Scientist: The site on this bacterial cytidine deaminase mixes exposed hydrophobic side chains with charges of both signs, along a helix and a neighboring strand. How does a small protein cover the oily parts without stranding the charges?

The target is: MSSNGGTTSPGDEDLVRIASLTRQRAYAPYSQYRVGAAIRTRRGKVTAGANVENASYGLTVCAERNAVFQAVNAGEKGFEVIAVVADDLPRPCGACLQVLTEFCEPELRVILASAAGAREVARLADLLPRPFKLEQRD

The starting minibinder, 69 residues long, is: NEALIEMAEEGLRNGDNDLWFYAAEALQQNGLIDVADDYLNVLIALRYGGGEADETEEEMIRRVRRHHQ

This is the structural model for those sequences.
Amino acid sequence: MSSNGGTTSPGDEDLVRIASLTRQRAYAPYSQYRVGAAIRTRRGKVTAGANVENASYGLTVCAERNAVFQAVNAGEKGFEVIAVVADDLPRPCGACLQVLTEFCEPELRVILASAAGAREVARLADLLPRPFKLEQRD
Amino acid sequence: NEALIEMAEEGLRNGDNDLWFYAAEALQQNGLIDVADDYLNVLIALRYGGGEADETEEEMIRRVRRHHQ
Repeated sequence: MSSNGGTTSPGDEDLVRIASLTRQRAYAPYSQYRVGAAIRTRRGKVTAGANVENASYGLTVCAERNAVFQAVNAGEKGFEVIAVVADDLPRPCGACLQVLTEFCEPELRVILASAAGAREVARLADLLPRPFKLEQRD
Repeated sequence: NEALIEMAEEGLRNGDNDLWFYAAEALQQNGLIDVADDYLNVLIALRYGGGEADETEEEMIRRVRRHHQ
């Protein structure tokens, strides 16, 4: 018996709903796989984003990256939870988890939700326990 | 789908998030994705820390309605 990131709260359900509405703005003509994400700071500010595909798939930007990039550009810090919504229960890729690790604490709650209502909640550190790190140069 | 728009606006005015989300989701299901998105931006601005603005809720709603006439 183990807990993988706690439970959702009423405010977390609103975050999932925001991500769900946002995913309809995705640009996904190649996969047809629309993903929405919404990230919330500890002070309650929310930023949302959806995936933007590119024909060269290495240039695709996932929903969670779009959301966190917008929030960071707006000067936001102190992220507590991100919700990611897709048709099926989403599986954030390692690149997206690595980007989240750059800006978020290991205890960030990650809510993965499907359109049909399935939920998984985990902490960022549980999804990517040993992120890639570069040594700072002098 | 004027009734759904009125429900979304009532949800905003009364702080009734369940009504708001129901209306916004229904608007999307009916193909009014741009309308739902504009009201989502109003919700975020009013309740989720997006605004430094003194803009009233009514001014924001009026702008959305004008845009989608």

Colleague: Every structure and outcome here is computed, with no affinity measurement behind it. Initially, binder W20, F21, A24, L40 and Y48 gather over target I18 and L21. Binder D18 forms a salt bridge with target R17, and binder D34 with target R25. Swaps always name binder positions.

Scientist: What happens with V35L, G49S and M60N? Only G49 reaches the target, brushing its K45.

Colleague: The mutant ranks far worse than the starting design, with no reliable placement on the target. The old contacts don't explain this, and no single swap can be blamed.

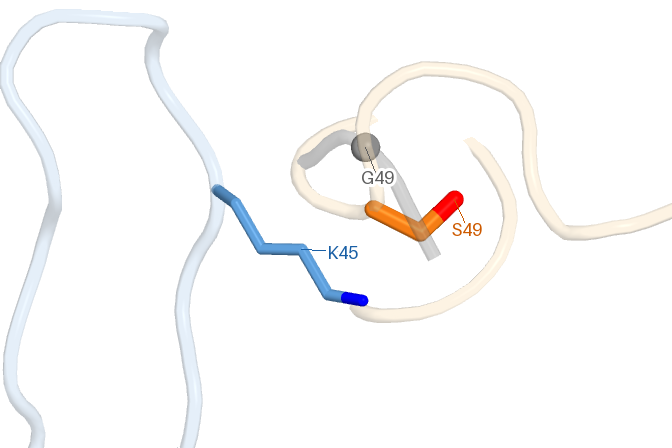
G49S is shown near target K45, with the old side chain gray, the new one orange and target residues blue. Dashes in these pictures mark polar contacts in a single prediction; only those that persist from model to model count as bonds in the text.

Scientist: And E25Q, Q28E and D37P? Binder E25 grazes target R17 and L21. Binder Q28 lies against target L21 and Q24, hydrogen bonding to that leucine's backbone, while binder D37 rests on target R25.

Colleague: That is a large predicted loss, again without a dependable pose. Proline may disrupt helix 3, and glutamate cannot donate a hydrogen bond as glutamine does.

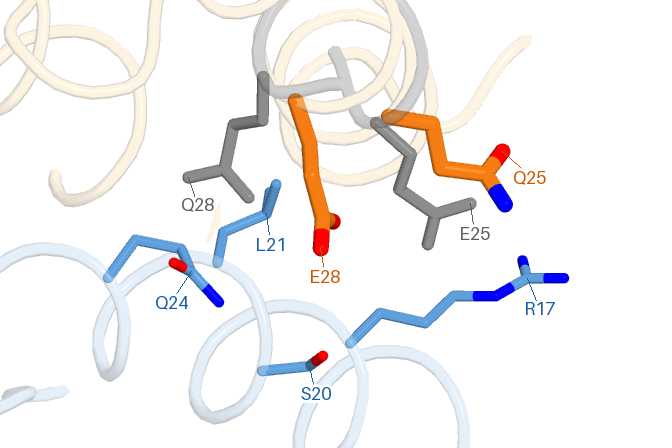
Q28E and E25Q are laid onto the earlier design's pose beside target R17, S20, L21 and Q24.

Scientist: What about N17K, F21M and A24F? Binder N17 hydrogen bonds to target D14, binder F21 spans target D14, R17, I18 and L21, and binder A24 meets target L21.

Colleague: Predicted affinity is lower. The lysine forms a salt bridge with target D14, the new phenylalanine stays on target L21, and some packing appears elsewhere. But methionine reaches only target R17 and L21, so losing the broad ring may outweigh those additions.

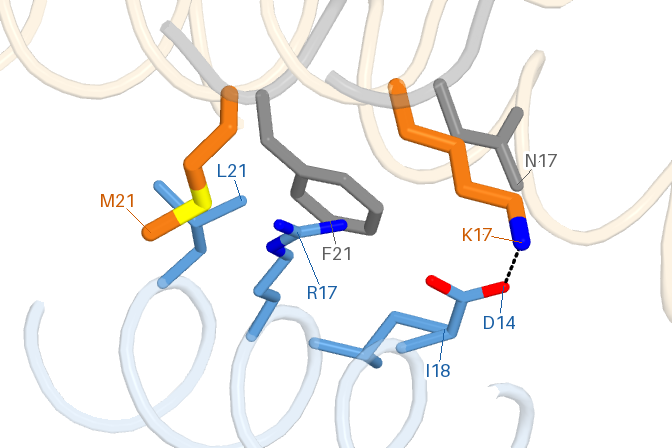
F21M and N17K are shown with target D14, R17, I18 and L21.

Scientist: Take Y22D, Q28D and D37S. Binder Y22 has no lasting contact, while the glutamine holds target L21 and Q24 and the aspartate touches target R25.

Colleague: The ranking hardly moves, so the start remains the parent, the design we build on. Binder D22 pairs with target R17, and the serine hydrogen bonds to target R25. The shorter binder D28 loses target L21, backbone bond included, so gains and losses may cancel.

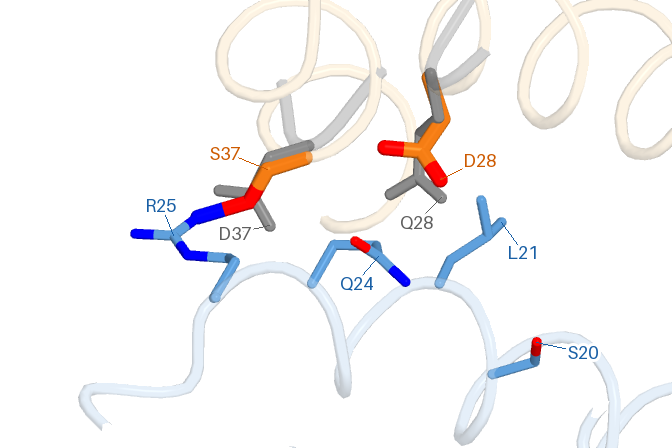
Q28D and D37S are shown with target S20, L21, Q24 and R25.

Scientist: And Y22E with D37G, replacing that same tyrosine and the aspartate against target R25?

Colleague: This mutant ranks better and becomes the parent. The glutamate only skims target R17, and the glycine target R25. However, binder D38 now forms a salt bridge with target R25, and binder I33 settles against target Q24. Removing a side chain may let its neighbors approach, though neither swap is tested alone.

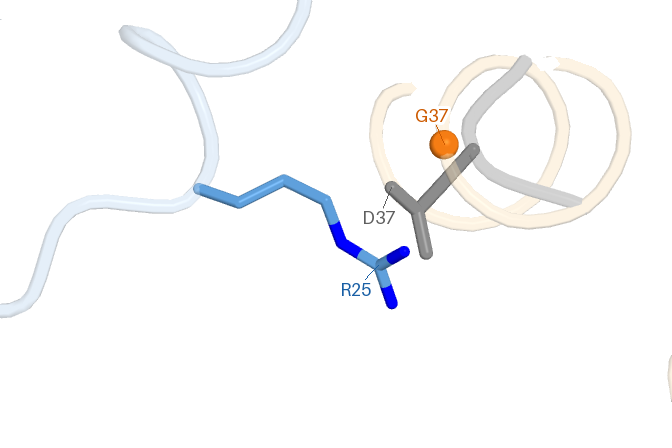
D37G is shown beside target R25.

Scientist: How about F21L, V35L and G49S? The ring covers target D14, R17, I18 and L21, the valine makes no stable contact, and the glycine brushes target K45.

Colleague: Together they are predicted to weaken binding. The leucine at 21 keeps target D14 and R17 but loses the hydrophobic pair, and the other new residues make no steady contact. Reduced hydrophobic cover may contribute.

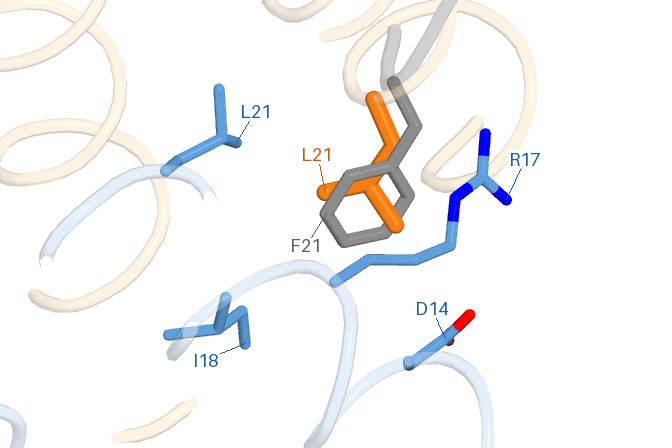
F21L is shown with target D14, R17, I18 and L21.

Scientist: What do L19M, W20F and G50P do? Of these, only W20 contacts the target, at its L21.

Colleague: They bring a predicted gain, and all are carried forward. Neither the methionine nor the phenylalanine holds the target, the proline grazes target K45, and binder E25 now lies against target L21. The tryptophan contact therefore seems dispensable. Proline might stiffen the loop, but the credit is shared.

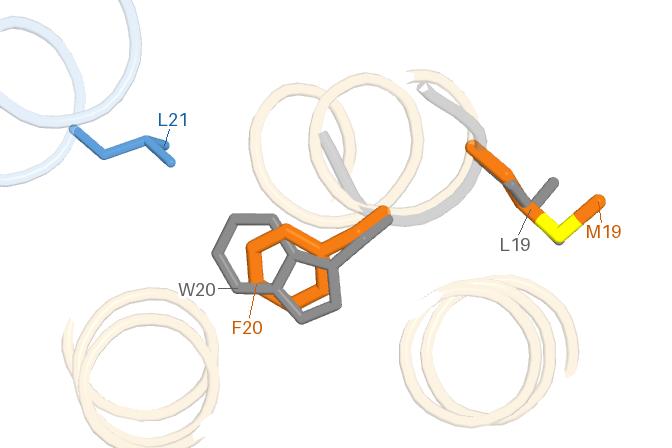
W20F and L19M are shown with target L21.

Scientist: Consider F21L, I44L and L46V. The ring still spans the target helix, binder I44 lightly touches target I18 and V46, and binder L46 has no regular partner.

Colleague: It ranks about level with the parent, which stays. Position 21 again loses target I18 and L21, and binder Y48 loses its hydrogen bond to target D14. Binder L44 fits more closely against target I18 and V46, perhaps compensating.

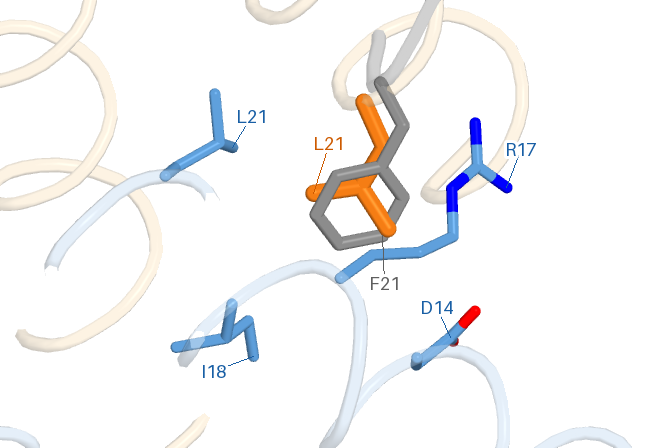
F21L is shown among target D14, R17, I18 and L21.

Scientist: Then what of I44L with R62A? The isoleucine has that light contact with target I18 and V46, and the arginine in helix 4 has none.

Colleague: Predicted affinity is essentially unchanged, and neither swap is kept. Leucine again sits against both target residues, so closer packing here brings no evident benefit, unless the alanine offsets it.

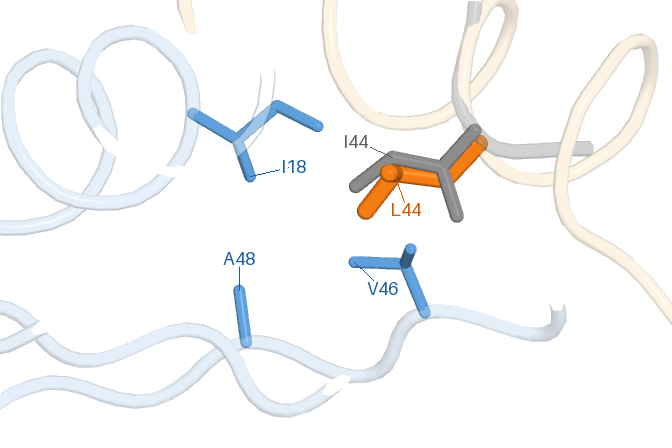
I44L is shown with target I18, V46 and A48.

Scientist: And N17R with P50S? The asparagine hydrogen bonds to target D14, and the proline skims target K45.

Colleague: The ranking is about the same, so the parent stands. Arginine makes a salt bridge to target D14, and serine still skims target K45. An exposed ion pair may offer little over a hydrogen bond, since water competes for both charges.

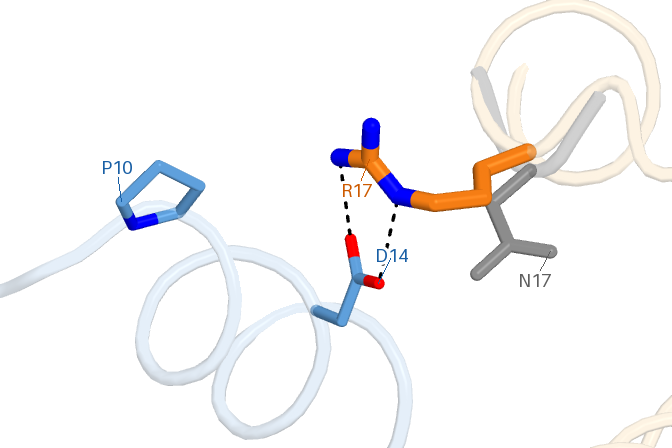
N17R is shown with target P10 and D14.

Scientist: What follows from F21E and D38Q? They replace the ring over target I18 and L21 and the aspartate paired with target R25.

Colleague: Predicted affinity is far lower, and no trustworthy pose emerges. A carboxylate is probably costly to bury against hydrophobic residues, and neutral glutamine cannot preserve the salt bridge.

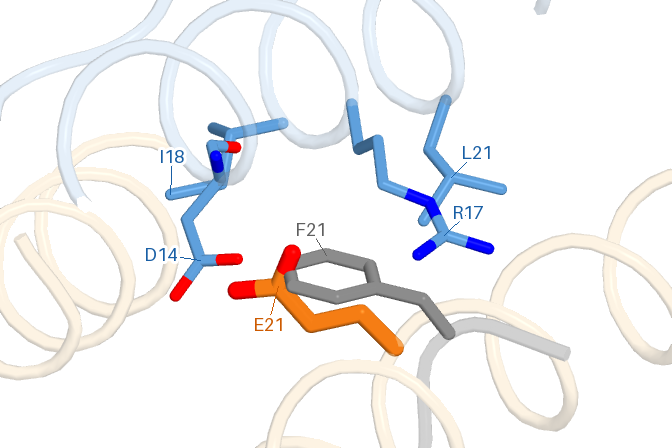
F21E is laid onto the earlier design's pose with target D14, R17, I18 and L21.

Scientist: How do A26R and G49S fare? The alanine in helix 2 has no steady target contact, and the loop glycine brushes target K45.

Colleague: They are predicted to strengthen binding, giving a new parent. Neither swap adds a contact itself, but binder P50 now rests on target R43 and G44, its backbone hydrogen bonding to that arginine. Serine may reshape the loop beside the proline. Still, G49S also appears in two losing mutants that lack this proline, and A26R could contribute.

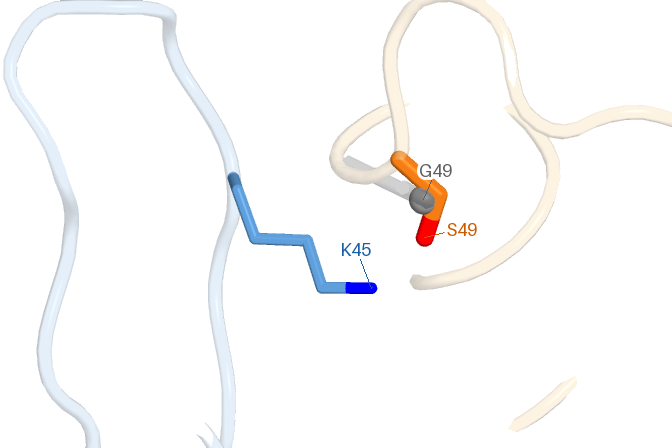
G49S is shown beside target K45.

Scientist: What about E25I and P50V? In this parent, binder E25 pairs with target R17 and lies on target L21, while the proline covers target R43, G44 and K45.

Colleague: That mutant ranks worse. Isoleucine loses the salt bridge and hardly reaches target L21. Valine keeps the packing but not the backbone hydrogen bond, and binder E52 loses its salt bridge to target R43. These polar links seem to matter more than added hydrophobicity.

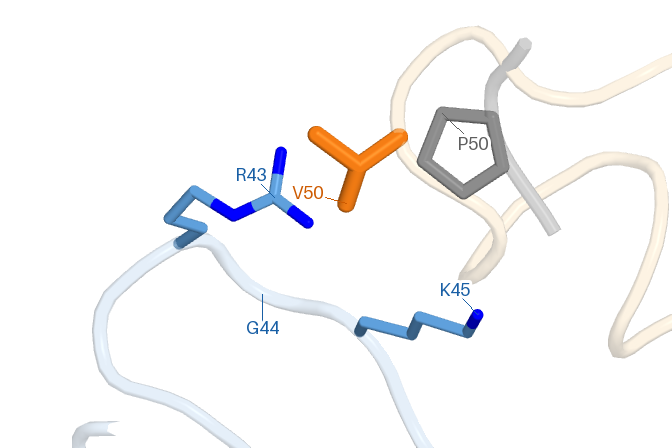
P50V is shown with target R43, G44 and K45.

Scientist: And E22D, D38R and L40Y? The glutamate grazes target R17, the aspartate pairs with target R25, and the leucine sits on target I18 and L21.

Colleague: The predicted loss is large. Binder D22 gains a salt bridge to target R17, but the new arginine has no partner, plausibly repelled by target R25. Tyrosine trades target I18 for packing and a hydrogen bond with target T22, and binder Q28 loses its backbone bond to target L21. The bulkier ring may push the helices out of alignment.

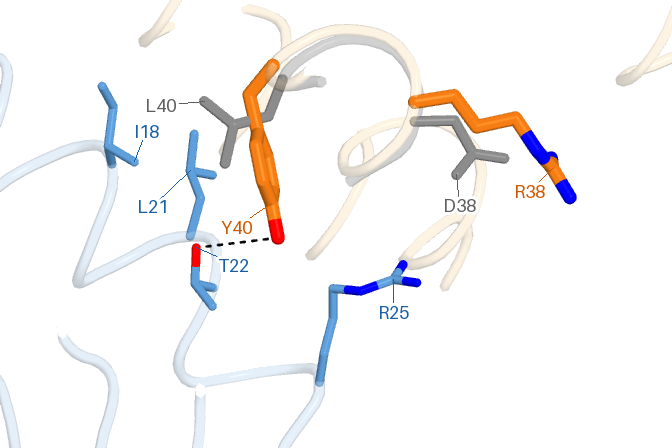
L40Y and D38R are shown with target I18, L21, T22 and R25.

Scientist: Take F21Q, Q28R and I44F. They replace the central ring, the glutamine bonded to the backbone of target L21, and the isoleucine now against target I18.

Colleague: It ranks far worse, and its placement is too uncertain to read contacts from. Lost hydrophobic cover, a positive charge near target R25 and crowding at position 44 are all possible causes.

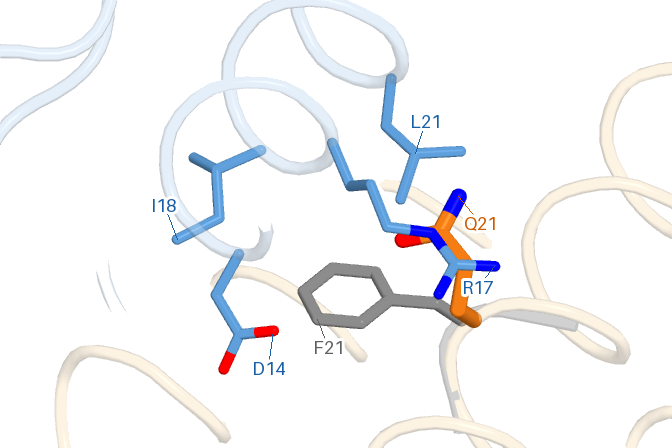
F21Q is laid onto the earlier design's pose with target D14, R17, I18 and L21.

Scientist: What happens with N17D and G37D? The asparagine bonds to target D14, and the glycine just reaches target R25.

Colleague: Predicted affinity is lower. Binder D17 puts negative charge beside target D14, which is probably unfavorable. The restored D37 leans on target R25 while binder D38 loses its salt bridge, supporting the idea that glycine leaves room for that pair.

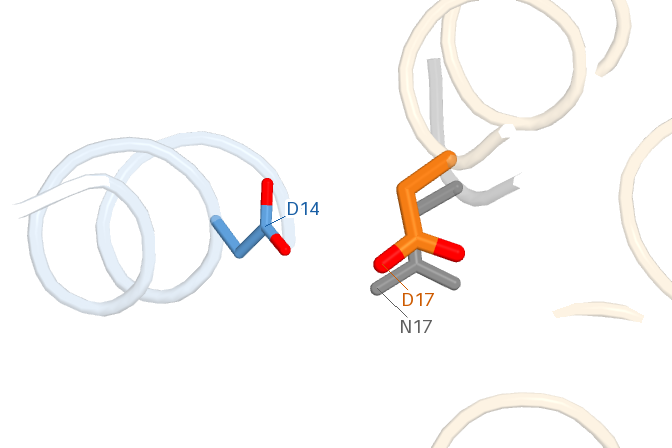
N17D is shown beside target D14.

Scientist: Which design comes out best overall?

Colleague: The parent carrying L19M, W20F, Y22E, A26R, D37G, G49S and G50P. It ranks far better than the start, and its interface is confidently predicted.

Its sequence is: NEALIEMAEEGLRNGDNDMFFEAAERLQQNGLIDVAGDYLNVLIALRYSPGEADETEEEMIRRVRRHHQ

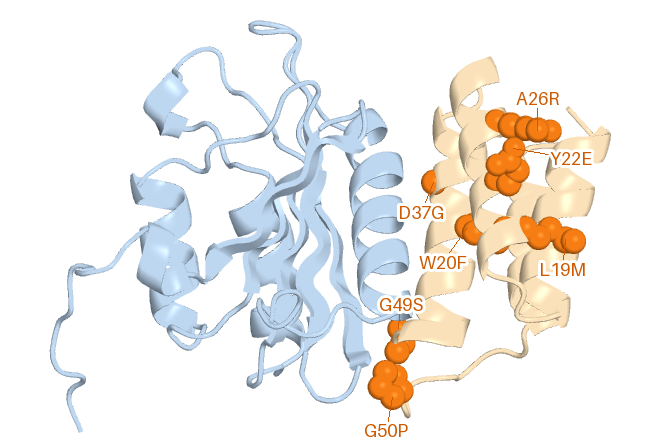
The whole final complex shows the target in pale blue and the binder in pale orange, with side chains that differ from the start as orange spheres.

Scientist: So what does this target want from a binder?

Colleague: The predictions favor a hydrophobic center over target I18 and L21, built from the binder's aromatic F21, small A24, and aliphatic L40 and I44, with leucine tolerated at 44. Binder Y48 extends that cover, hydrogen bonding to target D14 and pairing backbones with target V46.

Around it, they favor matched polar groups: acids at binder 18 and 25 for target R17, at 34 and 38 for target R25, and at 52 for target R43 and K45. Binder 17 suits a hydrogen bond donor, and 28 a glutamine that reaches the target backbone. Glycine at 37 and a serine-proline loop at 49 and 50 accompany predicted gains, perhaps by positioning their neighbors.

They disfavor polar residues at binder 21, acid at 17, positive charge at 38, proline within helix 3, and bulky rings at 40 or 44. Since those swaps all come with others, each warning remains an inference.